Target, the UPF0102 protein GCM10010885_00530 from Bacillota: MRANRTDIGRLGEQFAAEYVERCLGWRVVARNWRTRRGELDLVALDGETLVMVEVRTRQTDRYGTPEESVDARKVNRLLRVARQFVAQTPGFAAAEVRFDLIAVDVADGMVGQFRHVRRITDDVAW

Starting nanobody, numbered sequentially along its chain: DVQLQASGGGSVQAGGSLRLSCVASQNTLRFGLIGWYRQVPGSQRERVALIVLDKTTYAGSVEGRFTISRDNAKNSIYLQMNNLKPEDSAVYYCRANYRRSYWGQGTQVTVSS

A model of the two together, with the target as the first chain:
């Protein structure tokens, strides 16, 4: 059972990376970028905008459209890790940064639906 | 802003065939997920066949009998339904996922004994 949860999380992250690259034409620049303070699931360029993509995966085949959000503590952690990424990665210091969510629903080892929510943080300057 | 129009439903005797079509308002390669669901009155919509990126998946009850395909030049997907059974009778819906889910209007398939 634990392997199945790890497997669905990796399936969701792989789907999200392929989706943004193949369907949206973004350029993936990092996956699972980790620091002691946290992790960025997926980092991609949408034109000149650097998009930090939080990926959530759940096991369900139920159709639904609930509002997806990220709580304030998670947002603050993501902002901190994103600033580390920009500081440590040449070429992105002046990039506009956006935070998106991709929520993936998996059933029987397959993606059955997903949602892409743009700009999940407040309009607070990053 | 995604529009989907499904067609091709109708009545057929068991063992027969039908081909459903769904025309999208934009190139289907832009969708992370596109495909077919069906619903009988009083039940939830159930997955029939999906294209997820480049991979096709089928419900077990239709595998080997139904084939989903894509024609990018026409912004269309199709469901070829062979060896139809009365239990395949349902309203068939096409669905596309572009940031969120979009649904076409249904097309009725009726299979008589």
């Amino acid at each position: 059972m634990r392997a199945n949860r790890t497997d669905i999380g990796r399936l969701g992250e792989q789907f999200a990376a392929e989706y943004v690259e193949r369907c949206l034409g973004w350029r993936v620049v990092a996956r699972n970028w980790r620091t002691r303070r946290g992790e960025l699931d997926l980092v991609a360029l949408d034109g000149e905008t650097l998009v930090m993509v939080e990926v959530r995966t759940r096991q369900t085949d139920r159709y639904g459209t609930p509002e997806e959000s990220v709580d304030a503590r998670k947002v603050n952690r993501l902002l901190r890790v994103a600033r580390q990424f920009v500081a440590q990665t040449p070429g992105f210091a002046a990039a506009e940064v956006r935070f998106d969510l991709i929520a993936v629903d998996v059933a029987d080892g397959m993606v059955g639906q997903f949602r892409h929510v743009r700009r999940i943080t407040d309009d607070v300057a990053w | 802003d995604v529009q989907l129009q499904a067609s091709g439903g109708g009545s057929v005797q068991a063992g027969g065939s039908l081909r459903l079509s769904c025309v999208a308002s934009q190139n289907t390669l832009r969708f992370g997920l596109i495909g077919w669901y069906r619903q009988v009155p009083g039940s939830q919509r159930e997955r029939v066949a999906l294209i997820v990126l480049d991979k096709t998946t089928y419900a077990g009850s239709v595998e080997g009998r139904f084939t989903i395909s894509r024609d990018n030049a026409k912004n269309s997907i199709y469901l070829q339904m062979n060896n139809l059974k009365p239990e395949d009778s349902a309203v068939y819906y096409c669905r596309a996922n572009y940031r969120r889910s979009y649904w076409g209007q249904g097309t009725q398939v009726t299979v008589s004994s």

All structures and binding effects here are computed, so they are plausible guesses rather than measurements.

## Round 1

Does p.Leu53Met + p.Tyr98Trp help or hurt? It is predicted to hurt. In the starting design, the initial baseline, CDR2's Leu53 rests against target Phe15 and Glu18, and CDR3's Tyr98 against target Leu24. The variant cannot be placed reliably, and neither substitution can be blamed individually.

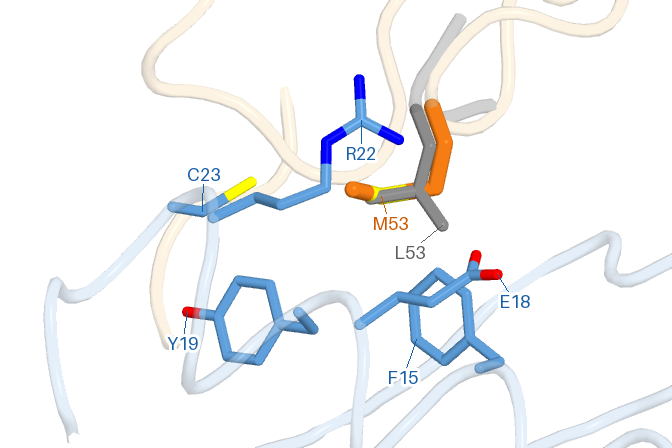
p.Leu53Met near target Phe15 and Glu18, with the old side chain gray, the new one orange and target residues blue. Dashes in these pictures mark polar contacts in a single prediction; the text follows the consensus of the predictions, so the two can differ.

## Round 2

How does p.Leu50Tyr alter recognition of the target? Predicted recognition worsens sharply. Leu50 in CDR2 only grazes target Gly112, and with tyrosine no dependable complex emerges. A rigid ring with a polar tip may not fit here.

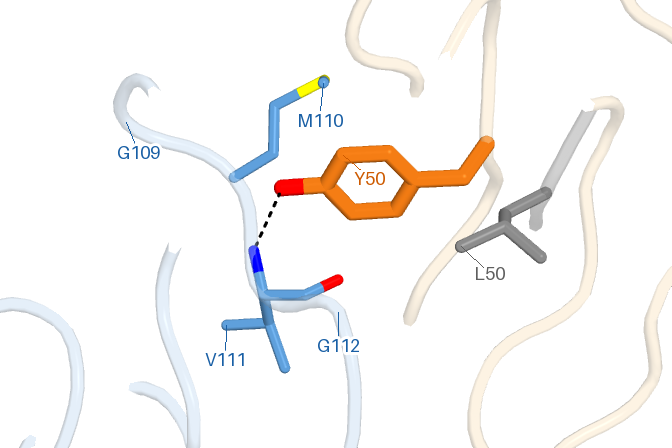
p.Leu50Tyr near target Met110, Val111 and Gly112.

## Round 3

What does p.Gly32Ala + p.Tyr98Thr do to complex formation? It is predicted to be favoured, and this becomes the baseline. CDR1's Gly32 merely brushes the target, whereas alanine nestles against its Phe15, Tyr19 and Phe114. Thr98 gives up target Leu24 for light contact with Tyr19 and Phe114. The added methyl plausibly fills a small aromatic hollow, though either substitution could contribute.

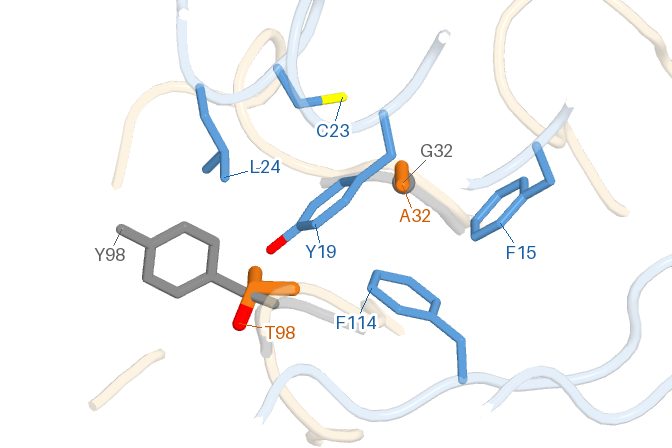
p.Gly32Ala + p.Tyr98Thr near target Phe15, Tyr19, Leu24 and Phe114.

## Round 4

Does p.Arg30Ser + p.Thr57Asp help or hurt? It is predicted to hurt badly, leaving the binder's placement uncertain. CDR1's Arg30 only skims target Cys23 and Leu24, while CDR2's Thr57 leans on target Met110. Putting a charge beside that hydrophobic side chain is the likelier problem.

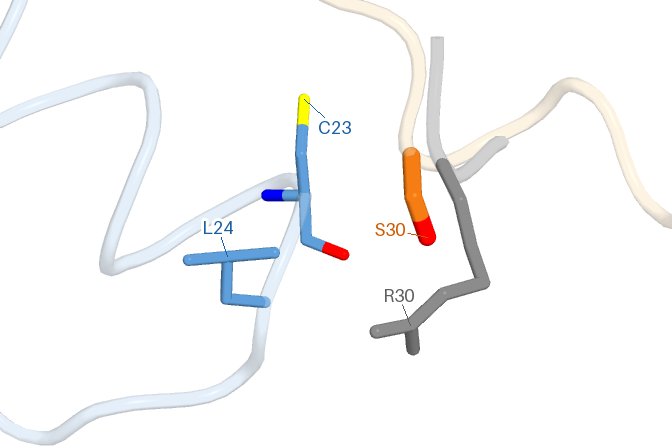
p.Arg30Ser overlaid on the earlier pose, near target Cys23 and Leu24.

## Round 5

How does p.Leu33Asp + p.Arg100Gln alter recognition? Predicted recognition is far worse, with no trustworthy binding arrangement. CDR1's Leu33 lies against target Gly112, and CDR3's Arg100 just reaches target Phe114. Burying aspartate in place of leucine is probably costly, although the pair is tested together.

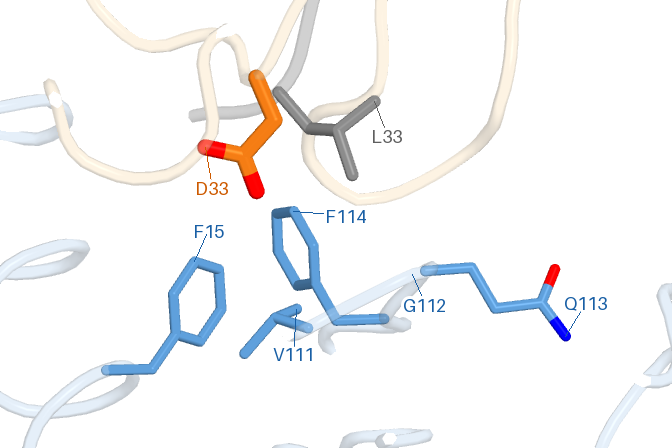
p.Leu33Asp overlaid on the earlier pose, near target Phe15, Gly112 and Phe114.

## Round 6

What does p.Leu53Tyr do to complex formation? It is predicted to be strongly disfavoured. Leucine sits against Phe15 and Glu18 on a target helix, but the tyrosine variant has no convincing placement. Its hydroxyl may find neither room nor a hydrogen-bond partner.

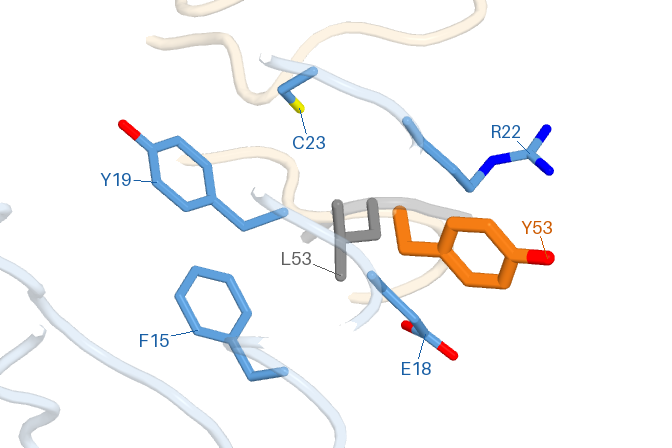
p.Leu53Tyr near target Phe15, Glu18, Tyr19 and Arg22.

## Round 7

Does p.Arg30Leu + p.Asp54Trp help or hurt? It is expected to hurt considerably. Leu30 keeps a faint contact with target Cys23. In CDR2, Trp54 lies against target Arg22, but cannot make the salt bridge that Asp54 forms with it. Losing that charge pair probably matters most.

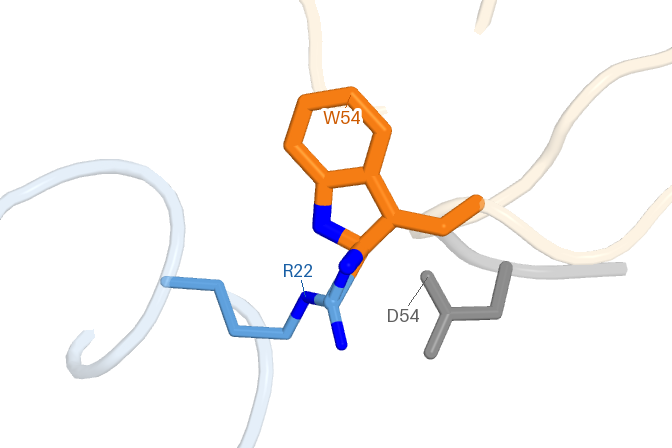
p.Asp54Trp beside target Arg22.

## Round 8

How does p.Leu53Phe alter recognition? Predicted recognition improves, giving a new baseline. Phenylalanine keeps leucine's contacts with target Phe15 and Glu18 and adds Tyr19 and Arg22, although binder Ala32 loses its contact with Tyr19. The ring seems to cover the helix more fully, and the contrast with round 6 points to tyrosine's hydroxyl as the obstacle there.

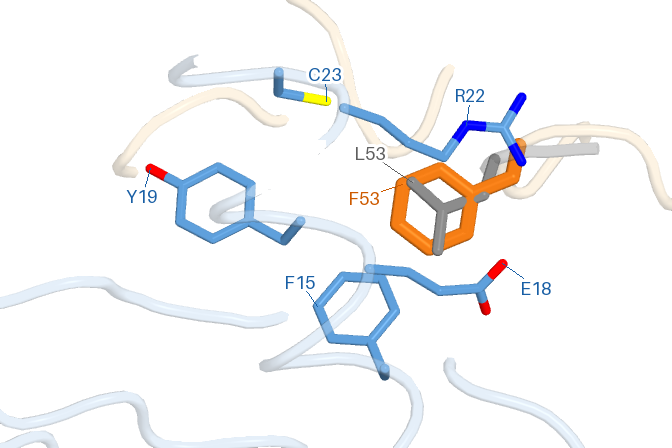
p.Leu53Phe near target Phe15, Glu18, Tyr19 and Arg22.

## Round 9

What does p.Arg100Lys + p.Ser101Gly do to complex formation? It is predicted to be disfavoured. Arg100 now sits near the similarly charged target Arg115; lysine stays positive and only brushes Phe114 and Arg115. Neither serine nor glycine at 101 holds a lasting contact. The hydrogen bond to target Gly112's backbone passes from binder Arg95 to Tyr37. Glycine may loosen CDR3, but the cause is unclear.

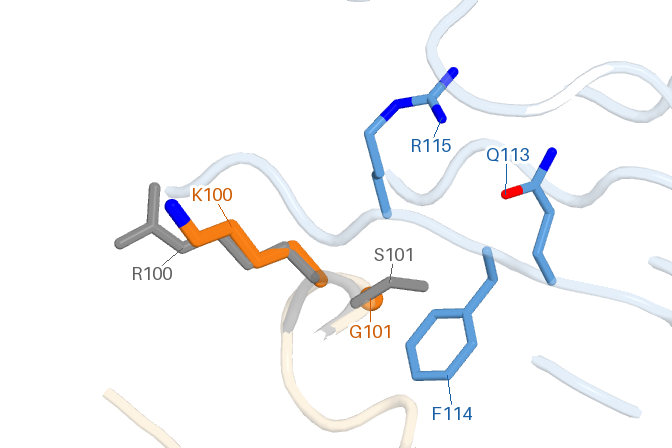
p.Arg100Lys + p.Ser101Gly near target Gln113, Phe114 and Arg115.

## Round 10

Does p.Arg95His help or hurt? Neither, by prediction, so the baseline stays. CDR3's Arg95 hydrogen-bonds to target Gln113 and the Gly112 backbone, while histidine only grazes Gly112. Other binder residues may compensate: Ser101 bonds to Gln113, and Arg47 and Phe53 meet target Met110 and Cys23, respectively.

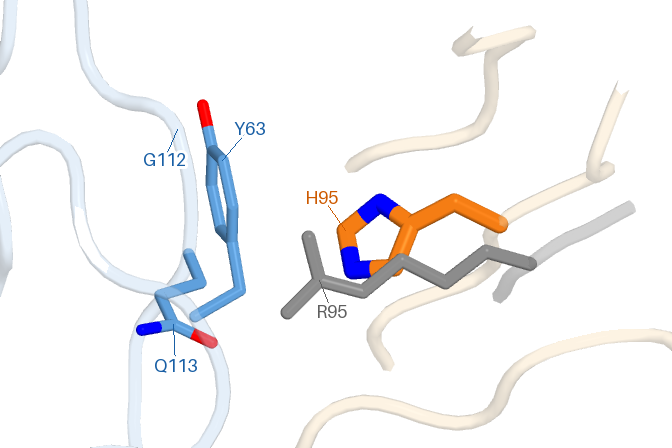
p.Arg95His near target Gly112 and Gln113.

## Round 11

How does p.Arg30Thr alter recognition? Predicted recognition is essentially unchanged, and the substitution is not kept. Arginine skims target Cys23 and Leu24, and threonine only Cys23. This side chain apparently contributes little, which strengthens the suspicion against its partner substitutions in rounds 4 and 7.

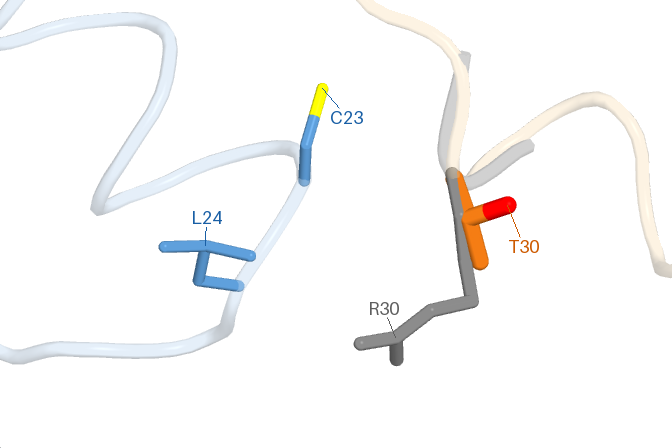
p.Arg30Thr near target Cys23 and Leu24.

## Round 12

What does p.Leu50Lys do to complex formation? It is predicted to be heavily disfavoured, with no reliable docking. In this baseline, Leu50 rests against target Met110. Lysine, like tyrosine, is longer and ends in a polar group, which probably suits this hydrophobic spot poorly.

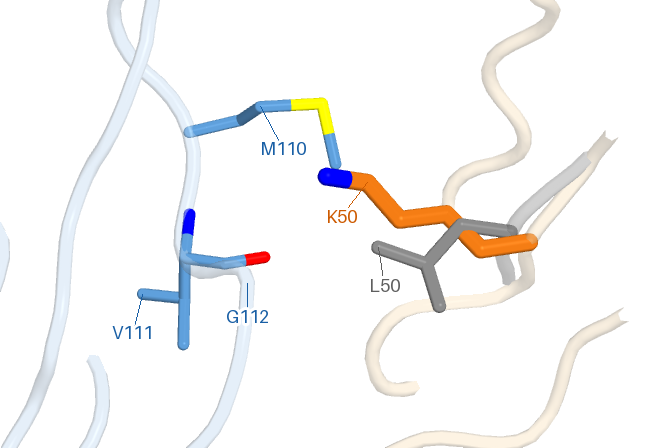
p.Leu50Lys overlaid on the earlier pose, near target Met110, Val111 and Gly112.

## Round 13

Does p.Leu33Ile + p.Arg100Asp help or hurt? It is predicted to help, and both substitutions enter the baseline. Ile33 keeps leucine's contacts with target Phe15 and Phe114, exchanging Val111 and Gly112 for Gln113. Asp100 turns likely repulsion from target Arg115 into a salt bridge. Binder Arg45 also meets target Tyr63, and binder Arg99 adds a hydrogen bond to target His116's backbone, while binder Arg95 loses its bond to Gly112. The charge reversal is an appealing explanation, but is not isolated.

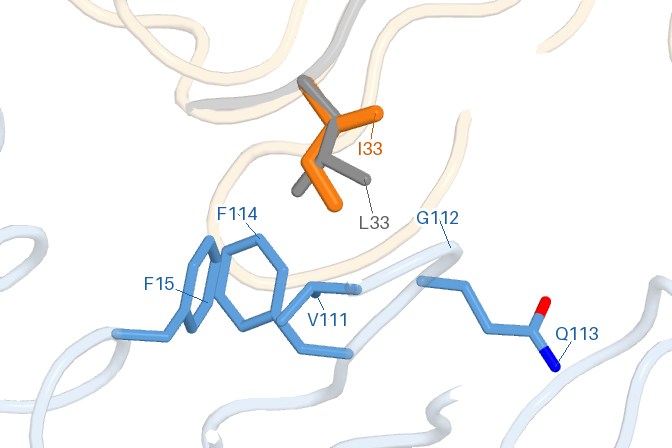
p.Leu33Ile near target Phe15, Gln113 and Phe114.

## Round 14

How does p.Phe53Leu + p.Asn97Gly alter recognition? Predicted recognition deteriorates greatly, and no credible complex remains. The pair removes the ring covering the target helix and CDR3's Asn97, which lies against target Phe114 and hydrogen-bonds to its backbone. Earlier designs dock with Leu53, so losing the asparagine probably adds to the damage.

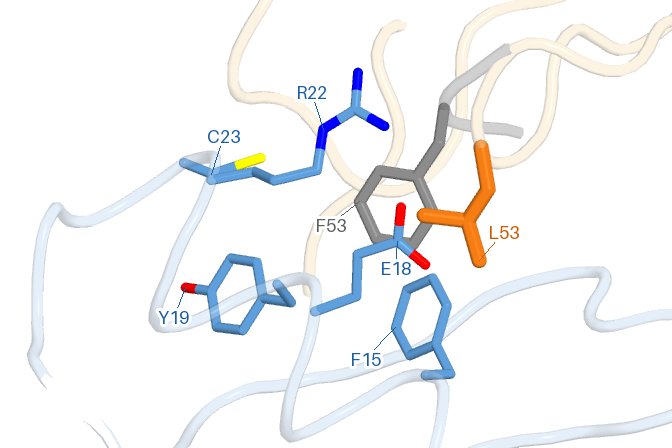
p.Phe53Leu overlaid on the earlier pose, near target Phe15, Glu18, Tyr19 and Arg22.

## Round 15

What does p.Ile33Ser + p.Asn97Tyr do to complex formation? It is predicted to be strongly disfavoured, with the binder's position unresolved. Serine offers little hydrophobic surface to target Phe15 and Phe114, and tyrosine is unlikely to reproduce asparagine's bond to the Phe114 backbone. Either loss could be responsible.

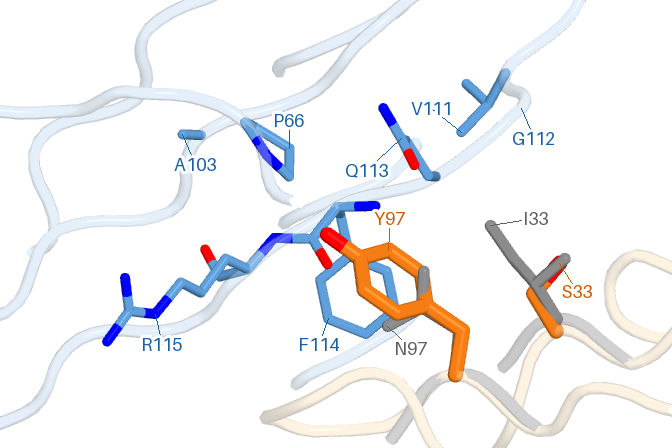
p.Ile33Ser + p.Asn97Tyr overlaid on the earlier pose, near target Gly112, Gln113 and Phe114.

## Round 16

Does p.Ala32Gly + p.Asp100Arg help or hurt? It is predicted to hurt severely. Gly32 loses alanine's contacts with target Phe15 and Phe114 and merely brushes Cys23, while Arg100 forfeits the salt bridge to target Arg115. Binder Arg99 also loses its hydrogen bonds to target His116, and new contacts from binder Phe31 and Tyr37 apparently cannot compensate. The two reversions' shares remain unknown.

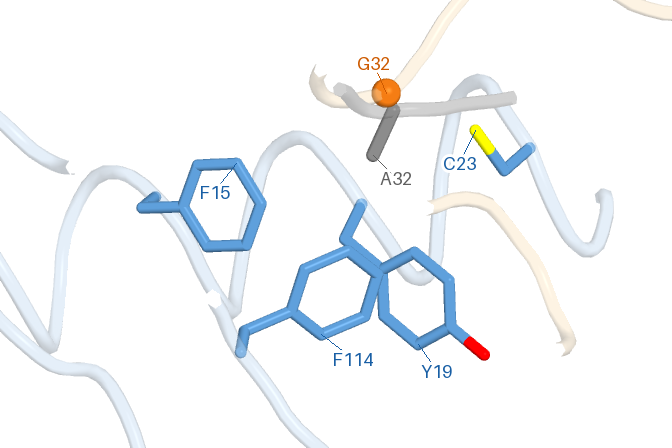
p.Ala32Gly near target Phe15, Cys23 and Phe114.

## Round 17

How does p.Ala32Leu + p.Thr98Pro alter recognition? Predicted recognition is much poorer, with no dependable placement. Leucine may overfill alanine's niche against target Phe15 and Phe114. Thr98 only skims target Tyr19 and Phe114, but proline could distort the loop beside binder Asn97 and Arg99.

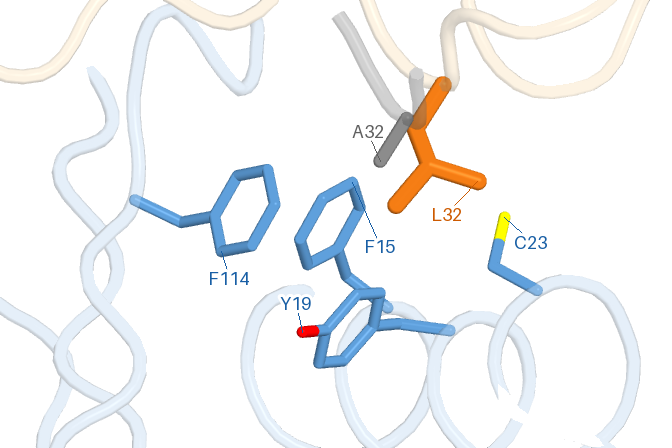
p.Ala32Leu near target Phe15, Tyr19 and Phe114.

## Round 18

What does p.Ile33Met do to complex formation? It is predicted to be greatly disfavoured. Methionine keeps isoleucine's contacts with target Phe15, Gln113 and Phe114 and even adds Gly112. Yet binder Asp100 loses its salt bridge to target Arg115, Arg99 a hydrogen bond to target His116, and Arg45 its contact with target Tyr63. The longer, unbranched chain may shift how the binder sits.

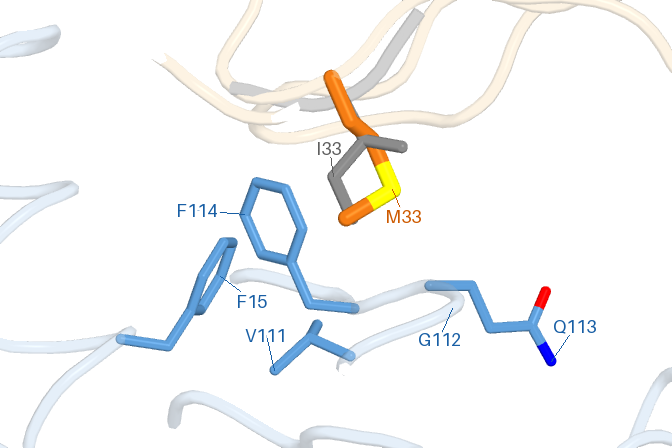
p.Ile33Met near target Phe15, Gly112, Gln113 and Phe114.

## Round 19

Does p.Arg30Tyr help or hurt? Neither is predicted, and the baseline stands. Both side chains only graze target Cys23, and binder Leu50's new contact with target Gly112 brings no evident benefit. Position 30 again looks peripheral.

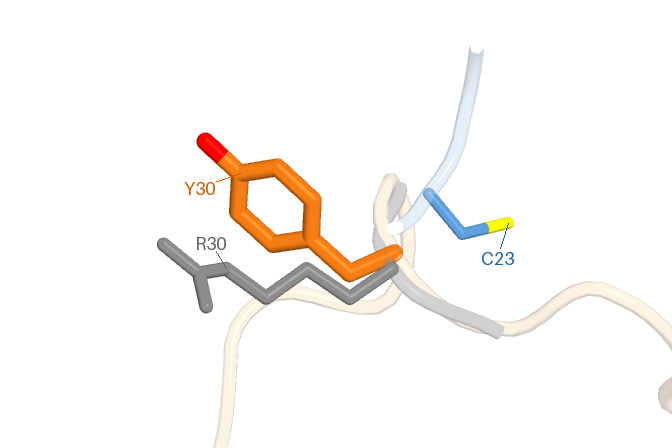
p.Arg30Tyr beside target Cys23.

## What the predictions favour

The best design comes from round 13 and carries p.Gly32Ala + p.Leu33Ile + p.Leu53Phe + p.Tyr98Thr + p.Arg100Asp. It is predicted to bind far better than the start, with a confidently modelled interface.

Final sequence: DVQLQASGGGSVQAGGSLRLSCVASQNTLRFAIIGWYRQVPGSQRERVALIVFDKTTYAGSVEGRFTISRDNAKNSIYLQMNNLKPEDSAVYYCRANTRDSYWGQGTQVTVSS

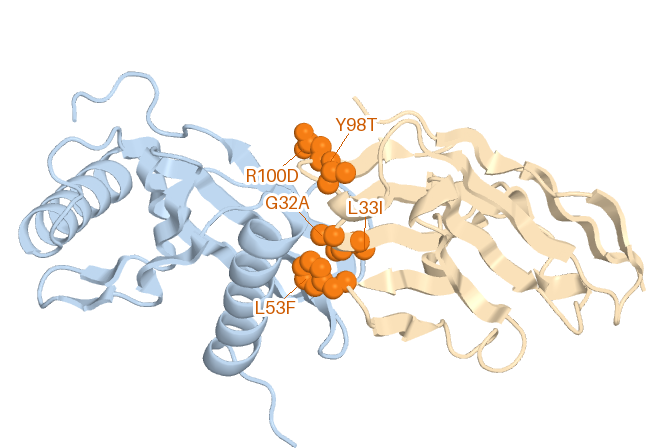
The final complex, with the target pale blue, the binder pale orange and side chains that differ from the start as orange spheres.

The predictions favour closely fitted hydrophobic side chains around target Phe15 and Phe114: a small alanine at binder position 32, branched isoleucine at 33, and phenylalanine at 53 covering the helix. Binder Asp54 and Asp100 answer the positive charges of target Arg22 and Arg115. Along the target's strand, binder Asn97 and Arg99 supply hydrogen bonds to the backbone of Phe114 and His116. Near target Met110, the best design retains Leu50 and Thr57, while binder position 30 tolerates threonine or tyrosine and position 95 histidine.

The predictions argue against tyrosine at 53, tyrosine or lysine at 50, and methionine at 33. Less certainly, because the substitutions come in pairs, they discourage polar residues at 33, glycine or leucine at 32, a charge at 57, and replacing Asp54, Asn97 or Asp100.